Q: The target is a Complex 1 LYR protein domain-containing protein, or possibly one domain of it: MSDHRRRVLDLYKRLQYMGREYPGGPDKFRQRCYNAFKRQSTETDPEKIEKAIGLGEYVVKEIEALYSLRKYRAMKRRYYDEK

The starting design is an 87-residue minibinder: MSKKEDFKEEFSYYERYIETVKKAFEAAGEELSDDVKNYIKKAEEYKRQFKKAKTDEEYKKVLDLLDELEDETDDLLFKHLDALMNQ

Predicted complex (target, then binder):
Amino acid sequence: MSDHRRRVLDLYKRLQYMGREYPGGPDKFRQRCYNAFKRQSTETDPEKIEKAIGLGEYVVKEIEALYSLRKYRAMKRRYYDEK
Amino acid sequence: MSKKEDFKEEFSYYERYIETVKKAFEAAGEELSDDVKNYIKKAEEYKRQFKKAKTDEEYKKVLDLLDELEDETDDLLFKHLDALMNQ
Repeated sequence: MSDHRRRVLDLYKRLQYMGREYPGGPDKFRQRCYNAFKRQSTETDPEKIEKAIGLGEYVVKEIEALYSLRKYRAMKRRYYDEK
Repeated sequence: MSKKEDFKEEFSYYERYIETVKKAFEAAGEELSDDVKNYIKKAEEYKRQFKKAKTDEEYKKVLDLLDELEDETDDLLFKHLDALMNQ
């Protein structure tokens, strides 16, 4: 149980930080993330809590993969498209 | 700068993304959604076109297809994020 609280806090902090650069608008991303975590904080079923944490951890990994791709493409764009 | 090397390196990022999505569905105990299956199918098709390409112009066409795939990657991420946020 206490492990869930630590993992949730770490996940939330990471998503909030990553949302600063989200292309669709960081304010909207951060608010949606806050609402989702607030909604999940009322869940008491350990299996549902673990599932929600697991899905959130994979969303973080998806965002990391996207940001790596965007970083690579931005570097290529500067190299090839500089005017 | 080899367009062939550019494709190989860039495509590895898409392969990592696909692996991550597959693991997410597996961890949730769910089958891949149709959107994910279609995305993977496109990535595999572009890899096949890359293997057949011989000229810089052909390699550039395949790289342009990856530009479209990046847009679809954003759309897929938004769908997954919205699904998580709306549970």

Where do they meet?

A: The binder uses its first and third helices and its tail against a mostly helical site. Helix 1 follows the target from Leu55 to Lys76. Helix 3 meets the target's Tyr22, Phe29, Ile63 and Leu66 and forms salt bridges with its Arg32 and Arg73, while the tail reaches target Arg39. All structures and binding outcomes here are computed, and none has been checked by experiment.

Q: With the starting design as the baseline, what does the replacement D82S do?

A: It is predicted to bind worse. Asp82, in binder helix 3, forms a salt bridge with target Arg32, and neutral serine cannot supply that charge. This may explain the loss, though the variant cannot be placed reliably on the target. The baseline stays.

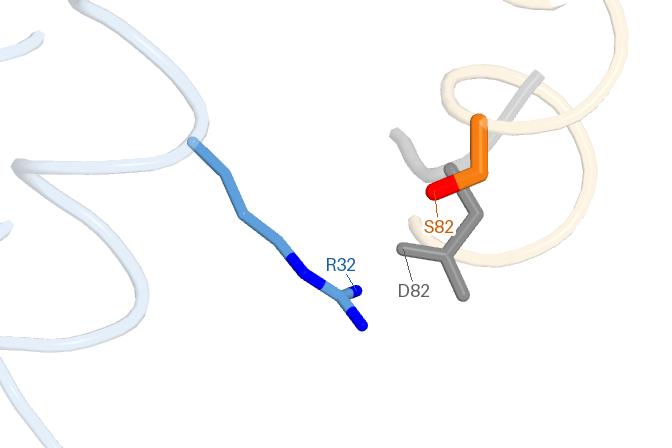
D82S is overlaid on the earlier pose, with the old side chain gray, the new one orange and target Arg32 blue. Dashes in these pictures mark polar contacts in a single prediction; the text goes by what most predictions agree on, which may be fewer bonds.

Q: What about E30D with Q87F?

A: The pair gives a predicted loss and is dropped. Both are binder loop positions: Glu30 has no lasting target contact, and Gln87 only grazes target Gln40 and Leu55. The variant's position is uncertain, so the contacts identify neither a cause nor the replacement responsible.

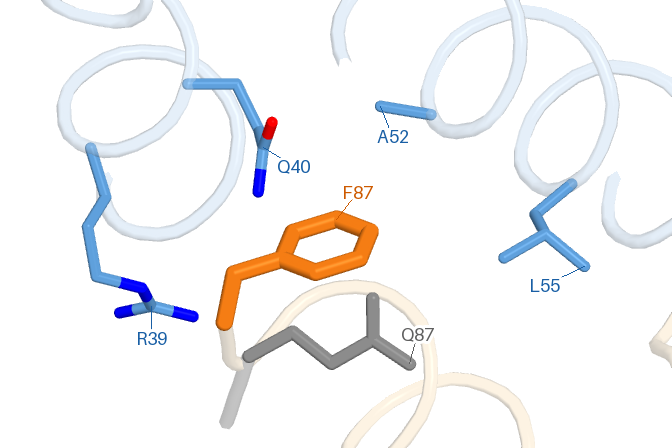
Q87F is overlaid on the earlier pose near target Arg39, Gln40, Ala52 and Leu55.

Q: How do T20I and L77I fare together?

A: They bring a large predicted gain and become the baseline. In binder helix 1, Ile20 lies against target Lys61 and Glu62, as threonine did. In helix 3, Ile77 keeps leucine's contacts with target Glu62, Ile63 and Leu66, though not Tyr22 in this model. Elsewhere, binder Asp6 gains a hydrogen bond to target Tyr72 and a salt bridge to target Lys76.

Isoleucine may suit the carbon stems of lysine and glutamate better than polar threonine does, and it branches closer to the backbone than leucine, which could improve the fit at 77. This trial cannot separate the two effects.

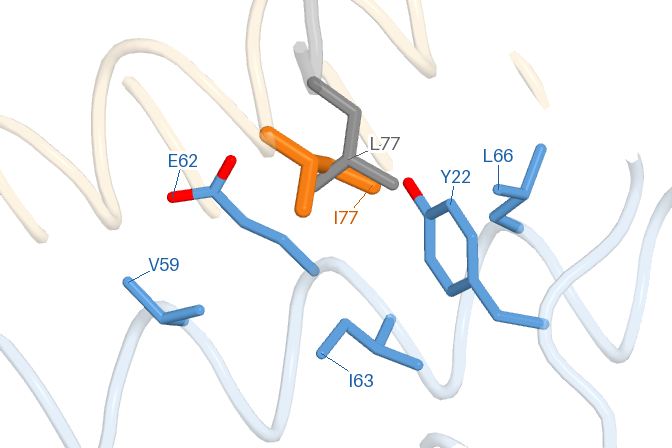
L77I is shown among target Tyr22, Val59, Glu62, Ile63 and Leu66.

Q: What happens with M85F?

A: It is a better predicted binder and is carried forward. In the binder's tail, Met85 touches target Asn35 and Ala36 and has a backbone hydrogen bond with Arg39. Phe85 instead nestles among target Val8, Phe37, Arg39, Gln40 and Ala52, suggesting that a broad, rigid ring fills this partly hydrophobic pocket better. Binder Leu84 also gains contact with target Phe37, and binder Asp82 a backbone hydrogen bond with target Arg39.

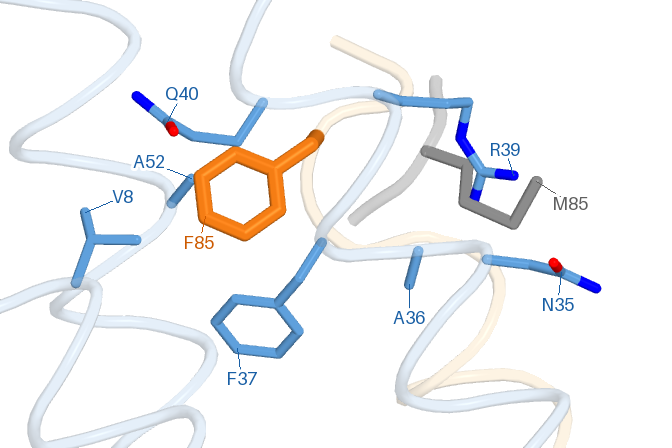
M85F is shown with target residues including Val8, Phe37, Arg39, Gln40 and Ala52.

Q: And E70D?

A: This replacement is predicted to bind better and joins the baseline. Glu70, in binder helix 3, rests against target Leu69, Arg70 and Arg73, forming salt bridges with both arginines. Asp70 keeps the Arg73 bridge and has a backbone hydrogen bond with Arg70. Binder Asp6 and Tyr59 gain hydrogen bonds to target Tyr80, while binder Glu10 loses its bridge to target Lys76. The shorter acid may let the helices settle more favorably, even with less local packing.

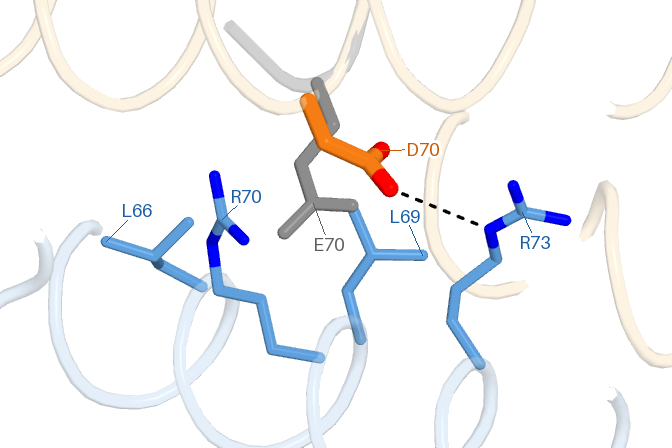
E70D is shown beside target Leu66, Leu69, Arg70 and Arg73.

Q: What comes of combining H80L and D82S?

A: A large predicted loss follows, so neither is kept. In binder helix 3, His80 hydrogen-bonds to target Glu62, whereas leucine only brushes target Val59. Ser82 gives up aspartate's links to target Arg32 and Arg39, and the binder shifts. Losing these polar anchors plausibly unsettles it, though each replacement's share is unclear.

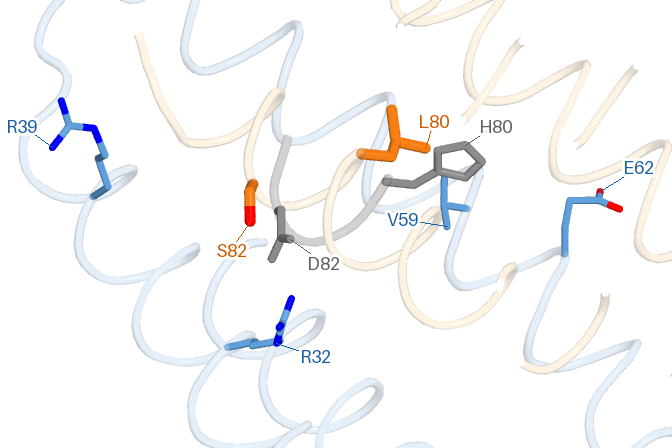
H80L and D82S are shown with target Arg32, Arg39, Val59 and Glu62.

Q: What does I40F do?

A: It is predicted to bind far worse and is discarded. Neither side chain at this position in binder helix 2 makes sustained target contact. Elsewhere, the hydrogen bonds to target Tyr80 vanish while some salt bridges return. A bulkier ring might disturb the binder's own packing, but the contacts offer no clear explanation.

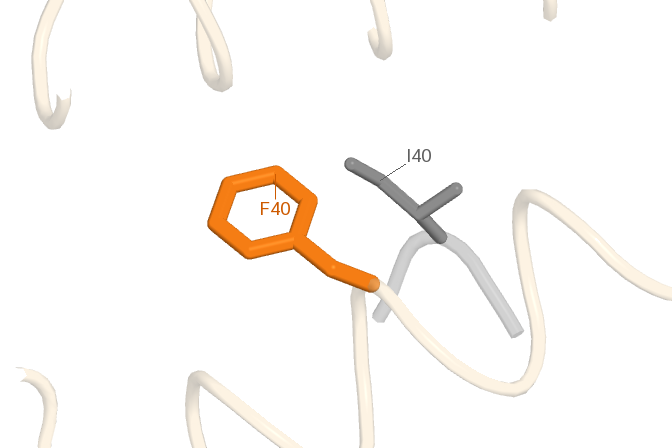
I40F is shown with no target residue close enough to draw.

Q: How does A28M compare?

A: Predicted binding is about the same, so the baseline keeps alanine. Ala28, in binder helix 1, touches target Leu55 and has a backbone hydrogen bond with target Lys51. Methionine lies against both without that bond, and the hydrogen bonds to target Tyr80 are lost. There seems to be room for a longer side chain, but no net benefit.

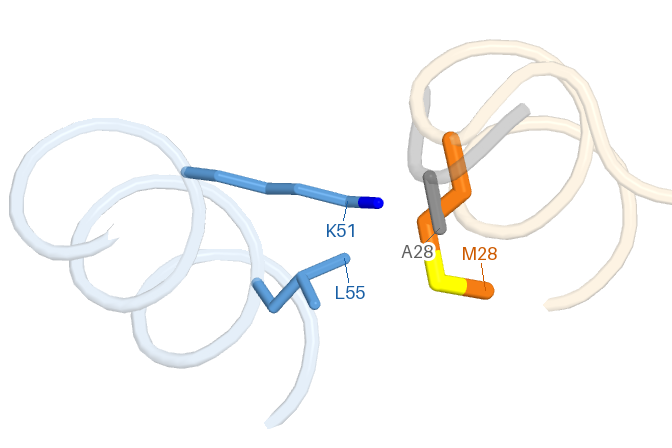
A28M is shown next to target Lys51 and Leu55.

Q: What about D82S alone on the present baseline?

A: It is a much poorer predicted binder, and Asp82 stays. That binder residue now has both the salt bridge to target Arg32 and a backbone hydrogen bond with target Arg39. The serine variant has no dependable docking arrangement, but its losses on two baselines suggest that the charge matters.

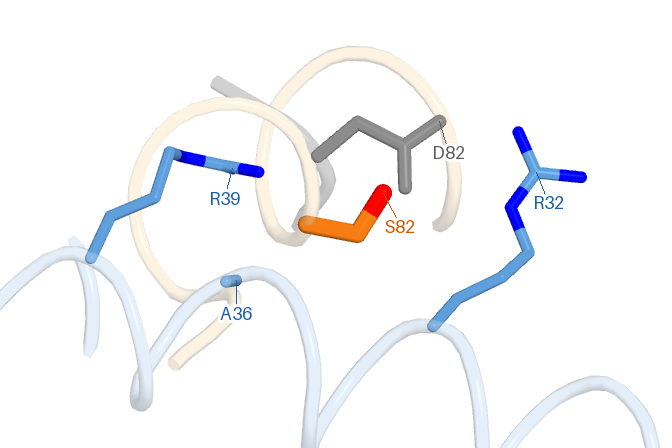
D82S is superimposed on the earlier pose beside target Arg32, Ala36 and Arg39.

Q: And K23R with L84I?

A: Predicted binding is essentially unchanged, and neither is adopted. In binder helix 1, Arg23 leans on target Tyr58 as lysine did. In the tail, Ile84 keeps target Phe37 and Gly56, but trades Leu55 and a backbone hydrogen bond with Arg39 for Ala52 and Val59. Both replacements preserve their chemical class, which may be why the pair is tolerated.

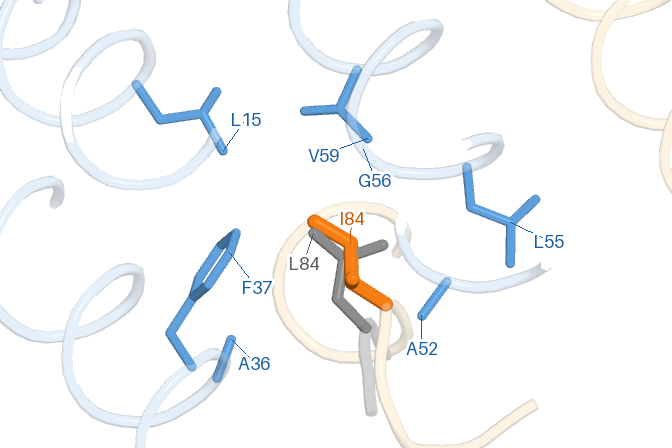
L84I is shown with target residues including Phe37, Ala52, Leu55, Gly56 and Val59.

Q: What is the result of D82W with N86Y?

A: The predicted loss is large, and the baseline stands. Tryptophan removes the binder's charge opposite target Arg32, while tyrosine enlarges the tail's Asn86, which touches target Arg39. Lost charge pairing would fit the serine trials, and crowding may add to it, but the modelled complex is too uncertain to tell.

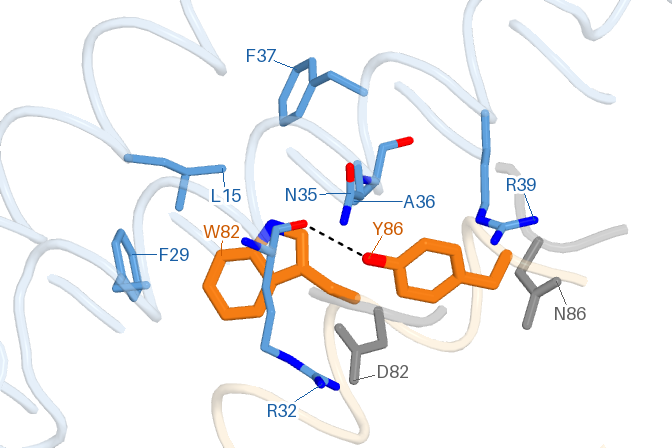
D82W and N86Y are shown with target residues including Phe29, Arg32, Phe37 and Arg39.

Q: How do R16K and Y17G turn out?

A: Together they are predicted to bind much worse and are set aside. In binder helix 1, Arg16 has no regular target partner, but Tyr17 hydrogen-bonds to target Glu62 and covers both it and Ala65. Glycine removes that side chain and tends to destabilize helices. Y17G is thus the likelier cause, although it is not isolated and the variant has no trustworthy placement.

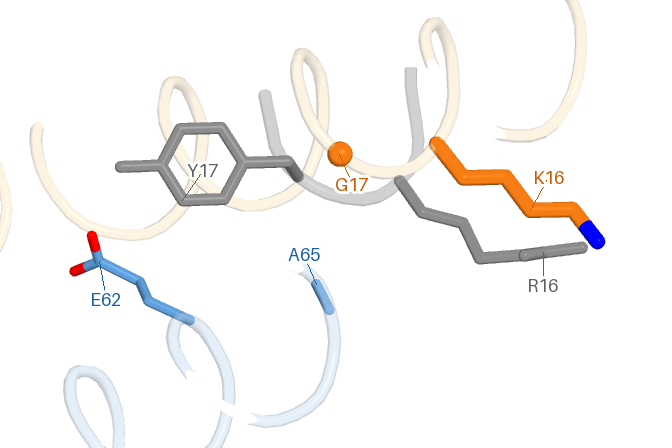
R16K and Y17G are overlaid on the earlier pose near target Glu62 and Ala65.

Q: What does the reversal I77L show?

A: It produces a large predicted loss, so isoleucine remains. In the baseline, binder Ile77 contacts target Tyr22, Glu62, Ile63 and Leu66. Leucine misses Leu66, and nearby binder Leu81 loses target Arg32 and Cys33. As the two side chains are the same size and both hydrophobic, shape appears to matter. This supports a role for L77I in the earlier paired gain.

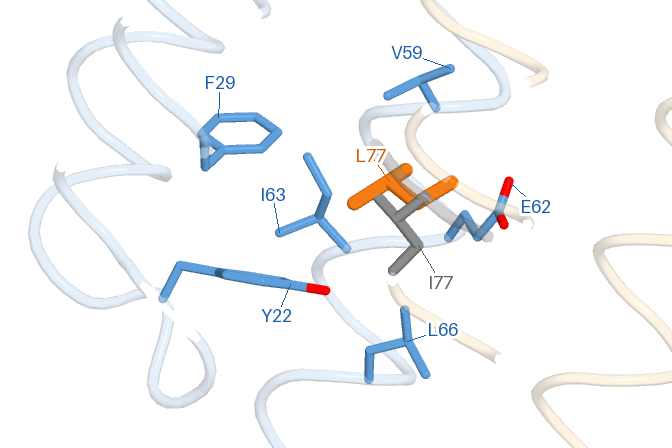
I77L is shown with target residues including Tyr22, Glu62, Ile63 and Leu66.

Q: And the reversal F85M?

A: It makes a far poorer predicted binder and is not kept. Binder Met85 touches target Ala36 and Phe37, but lacks the ring's contacts with Val8, Arg39, Gln40 and Ala52. The contacts that binder Asp82 and Leu84 gained with phenylalanine also disappear, suggesting that the ring helps seat its neighbors.

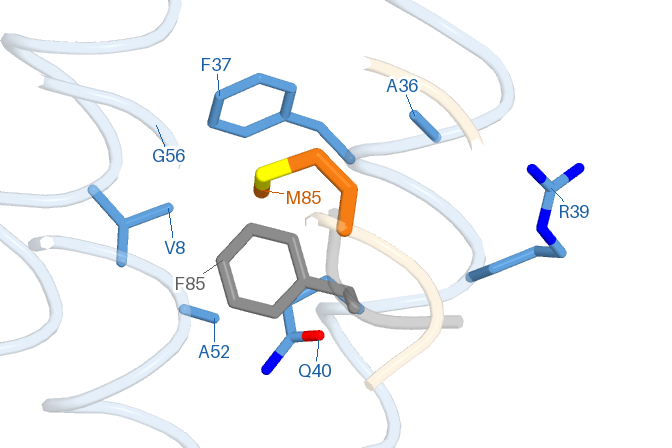
F85M is shown with target residues including Val8, Ala36, Phe37, Gln40 and Ala52.

Q: What does F85A do there?

A: This is predicted to bind far worse too, leaving Phe85 in the baseline. Alanine manages only contact with target Ala36 and a backbone hydrogen bond with target Arg39. Its methyl group presumably leaves empty the pocket that flexible methionine fills only partly.

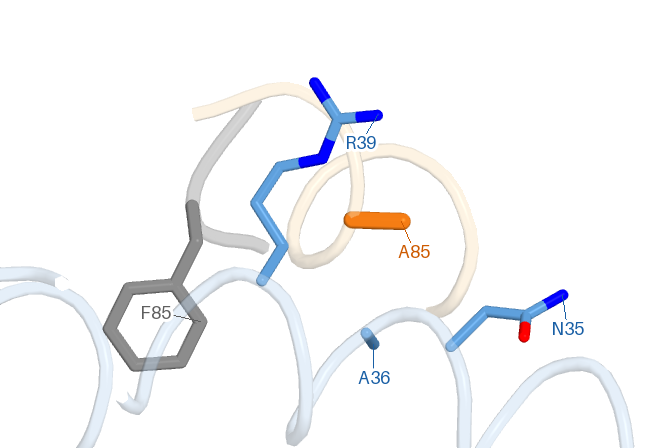
F85A is shown near target Asn35, Ala36 and Arg39, with the old binder overlaid on the new pose.

Q: How does I20W fare?

A: It brings a large predicted loss and is dropped. Binder Ile20 sits against target Lys61 and Glu62, whereas tryptophan meets target Tyr58. Nearby, binder Tyr17 loses its hydrogen bond to target Glu62 and its contact with Ala65. The ring may be too big for a spot that accommodates threonine or isoleucine.

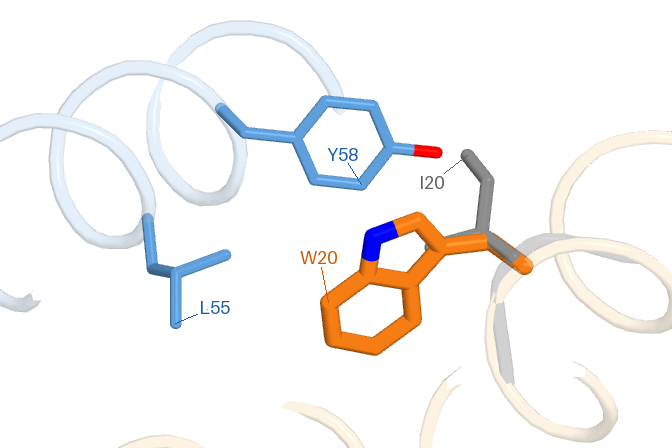
I20W is shown near target Leu55 and Tyr58, with the old binder overlaid on the new pose.

Q: What about D82G with L84I?

A: The combination is a much poorer predicted binder, and neither carries forward. Its new contacts cannot be assigned with confidence. Glycine removes the acid facing target Arg32 and may loosen binder helix 3. Since L84I, beside target Phe37, is tolerated alongside K23R, suspicion falls mainly on D82G.

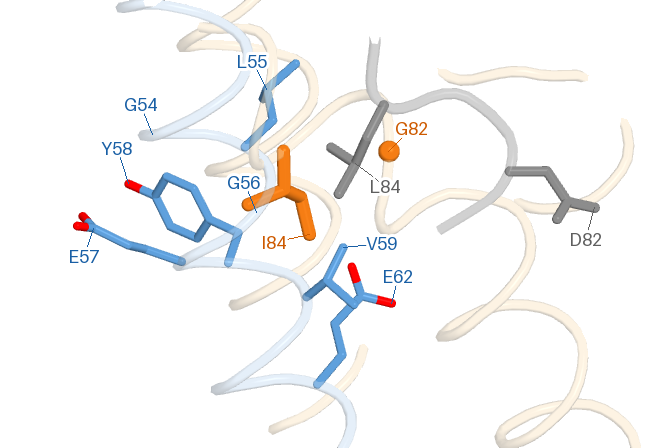
D82G and L84I are overlaid on the earlier pose with target residues including Leu55, Gly56 and Val59.

Q: And A24I?

A: It is predicted to bind much worse, so alanine stays. Ala24, in binder helix 1, sits against target Tyr58, while isoleucine only skims target Val59. The binder shifts, and its Glu9 and Glu10 lose contact with target Tyr72. A bulky, branched side chain probably prevents the helices from approaching as before.

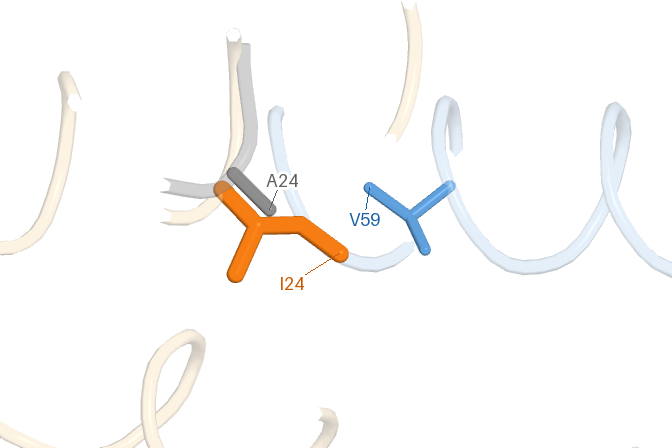
A24I is shown near target Val59, with the old binder overlaid on the new pose.

Q: Which design is best overall?

A: The one carrying T20I, E70D, L77I and M85F, which has a confidently modelled interface and is predicted to bind far better than the start.

Its sequence is: MSKKEDFKEEFSYYERYIEIVKKAFEAAGEELSDDVKNYIKKAEEYKRQFKKAKTDEEYKKVLDLLDELDDETDDLIFKHLDALFNQ

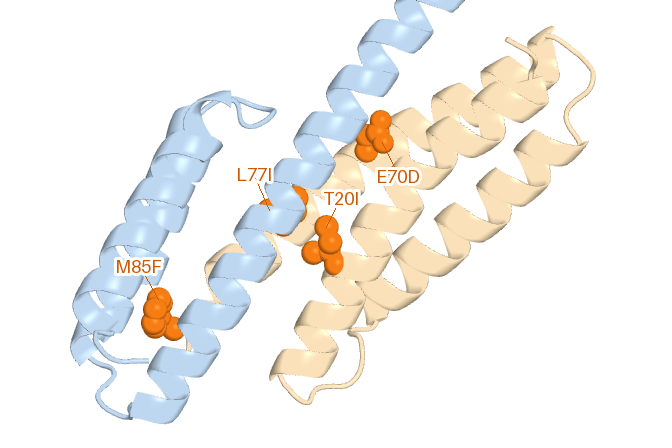
The final complex is shown with the target pale blue, the binder pale orange and the side chains that differ from the start as orange spheres.

Q: What does this target want from a binder?

A: The predictions favor well-fitted hydrophobic side chains flanked by acids. The binder's clearest preferences are an aromatic ring at 85 for the pocket around target Val8, Phe37 and Ala52, isoleucine at 77 against target Ile63 and Leu66, and aspartates at 82 and 70 facing target Arg32 and Arg73, respectively.

They also favor a compact residue such as isoleucine at binder position 20 and a small one at 24. Binder Tyr17 and His80, both hydrogen-bonded to target Glu62, look worth keeping, though that evidence comes from paired replacements. Binder positions 23, 28 and 84 appear more tolerant.

The predictions argue against removing the charge at 82, giving up the ring at 85, using leucine at 77, or adding much bulk at 20, at 24 or even away from the interface at 40.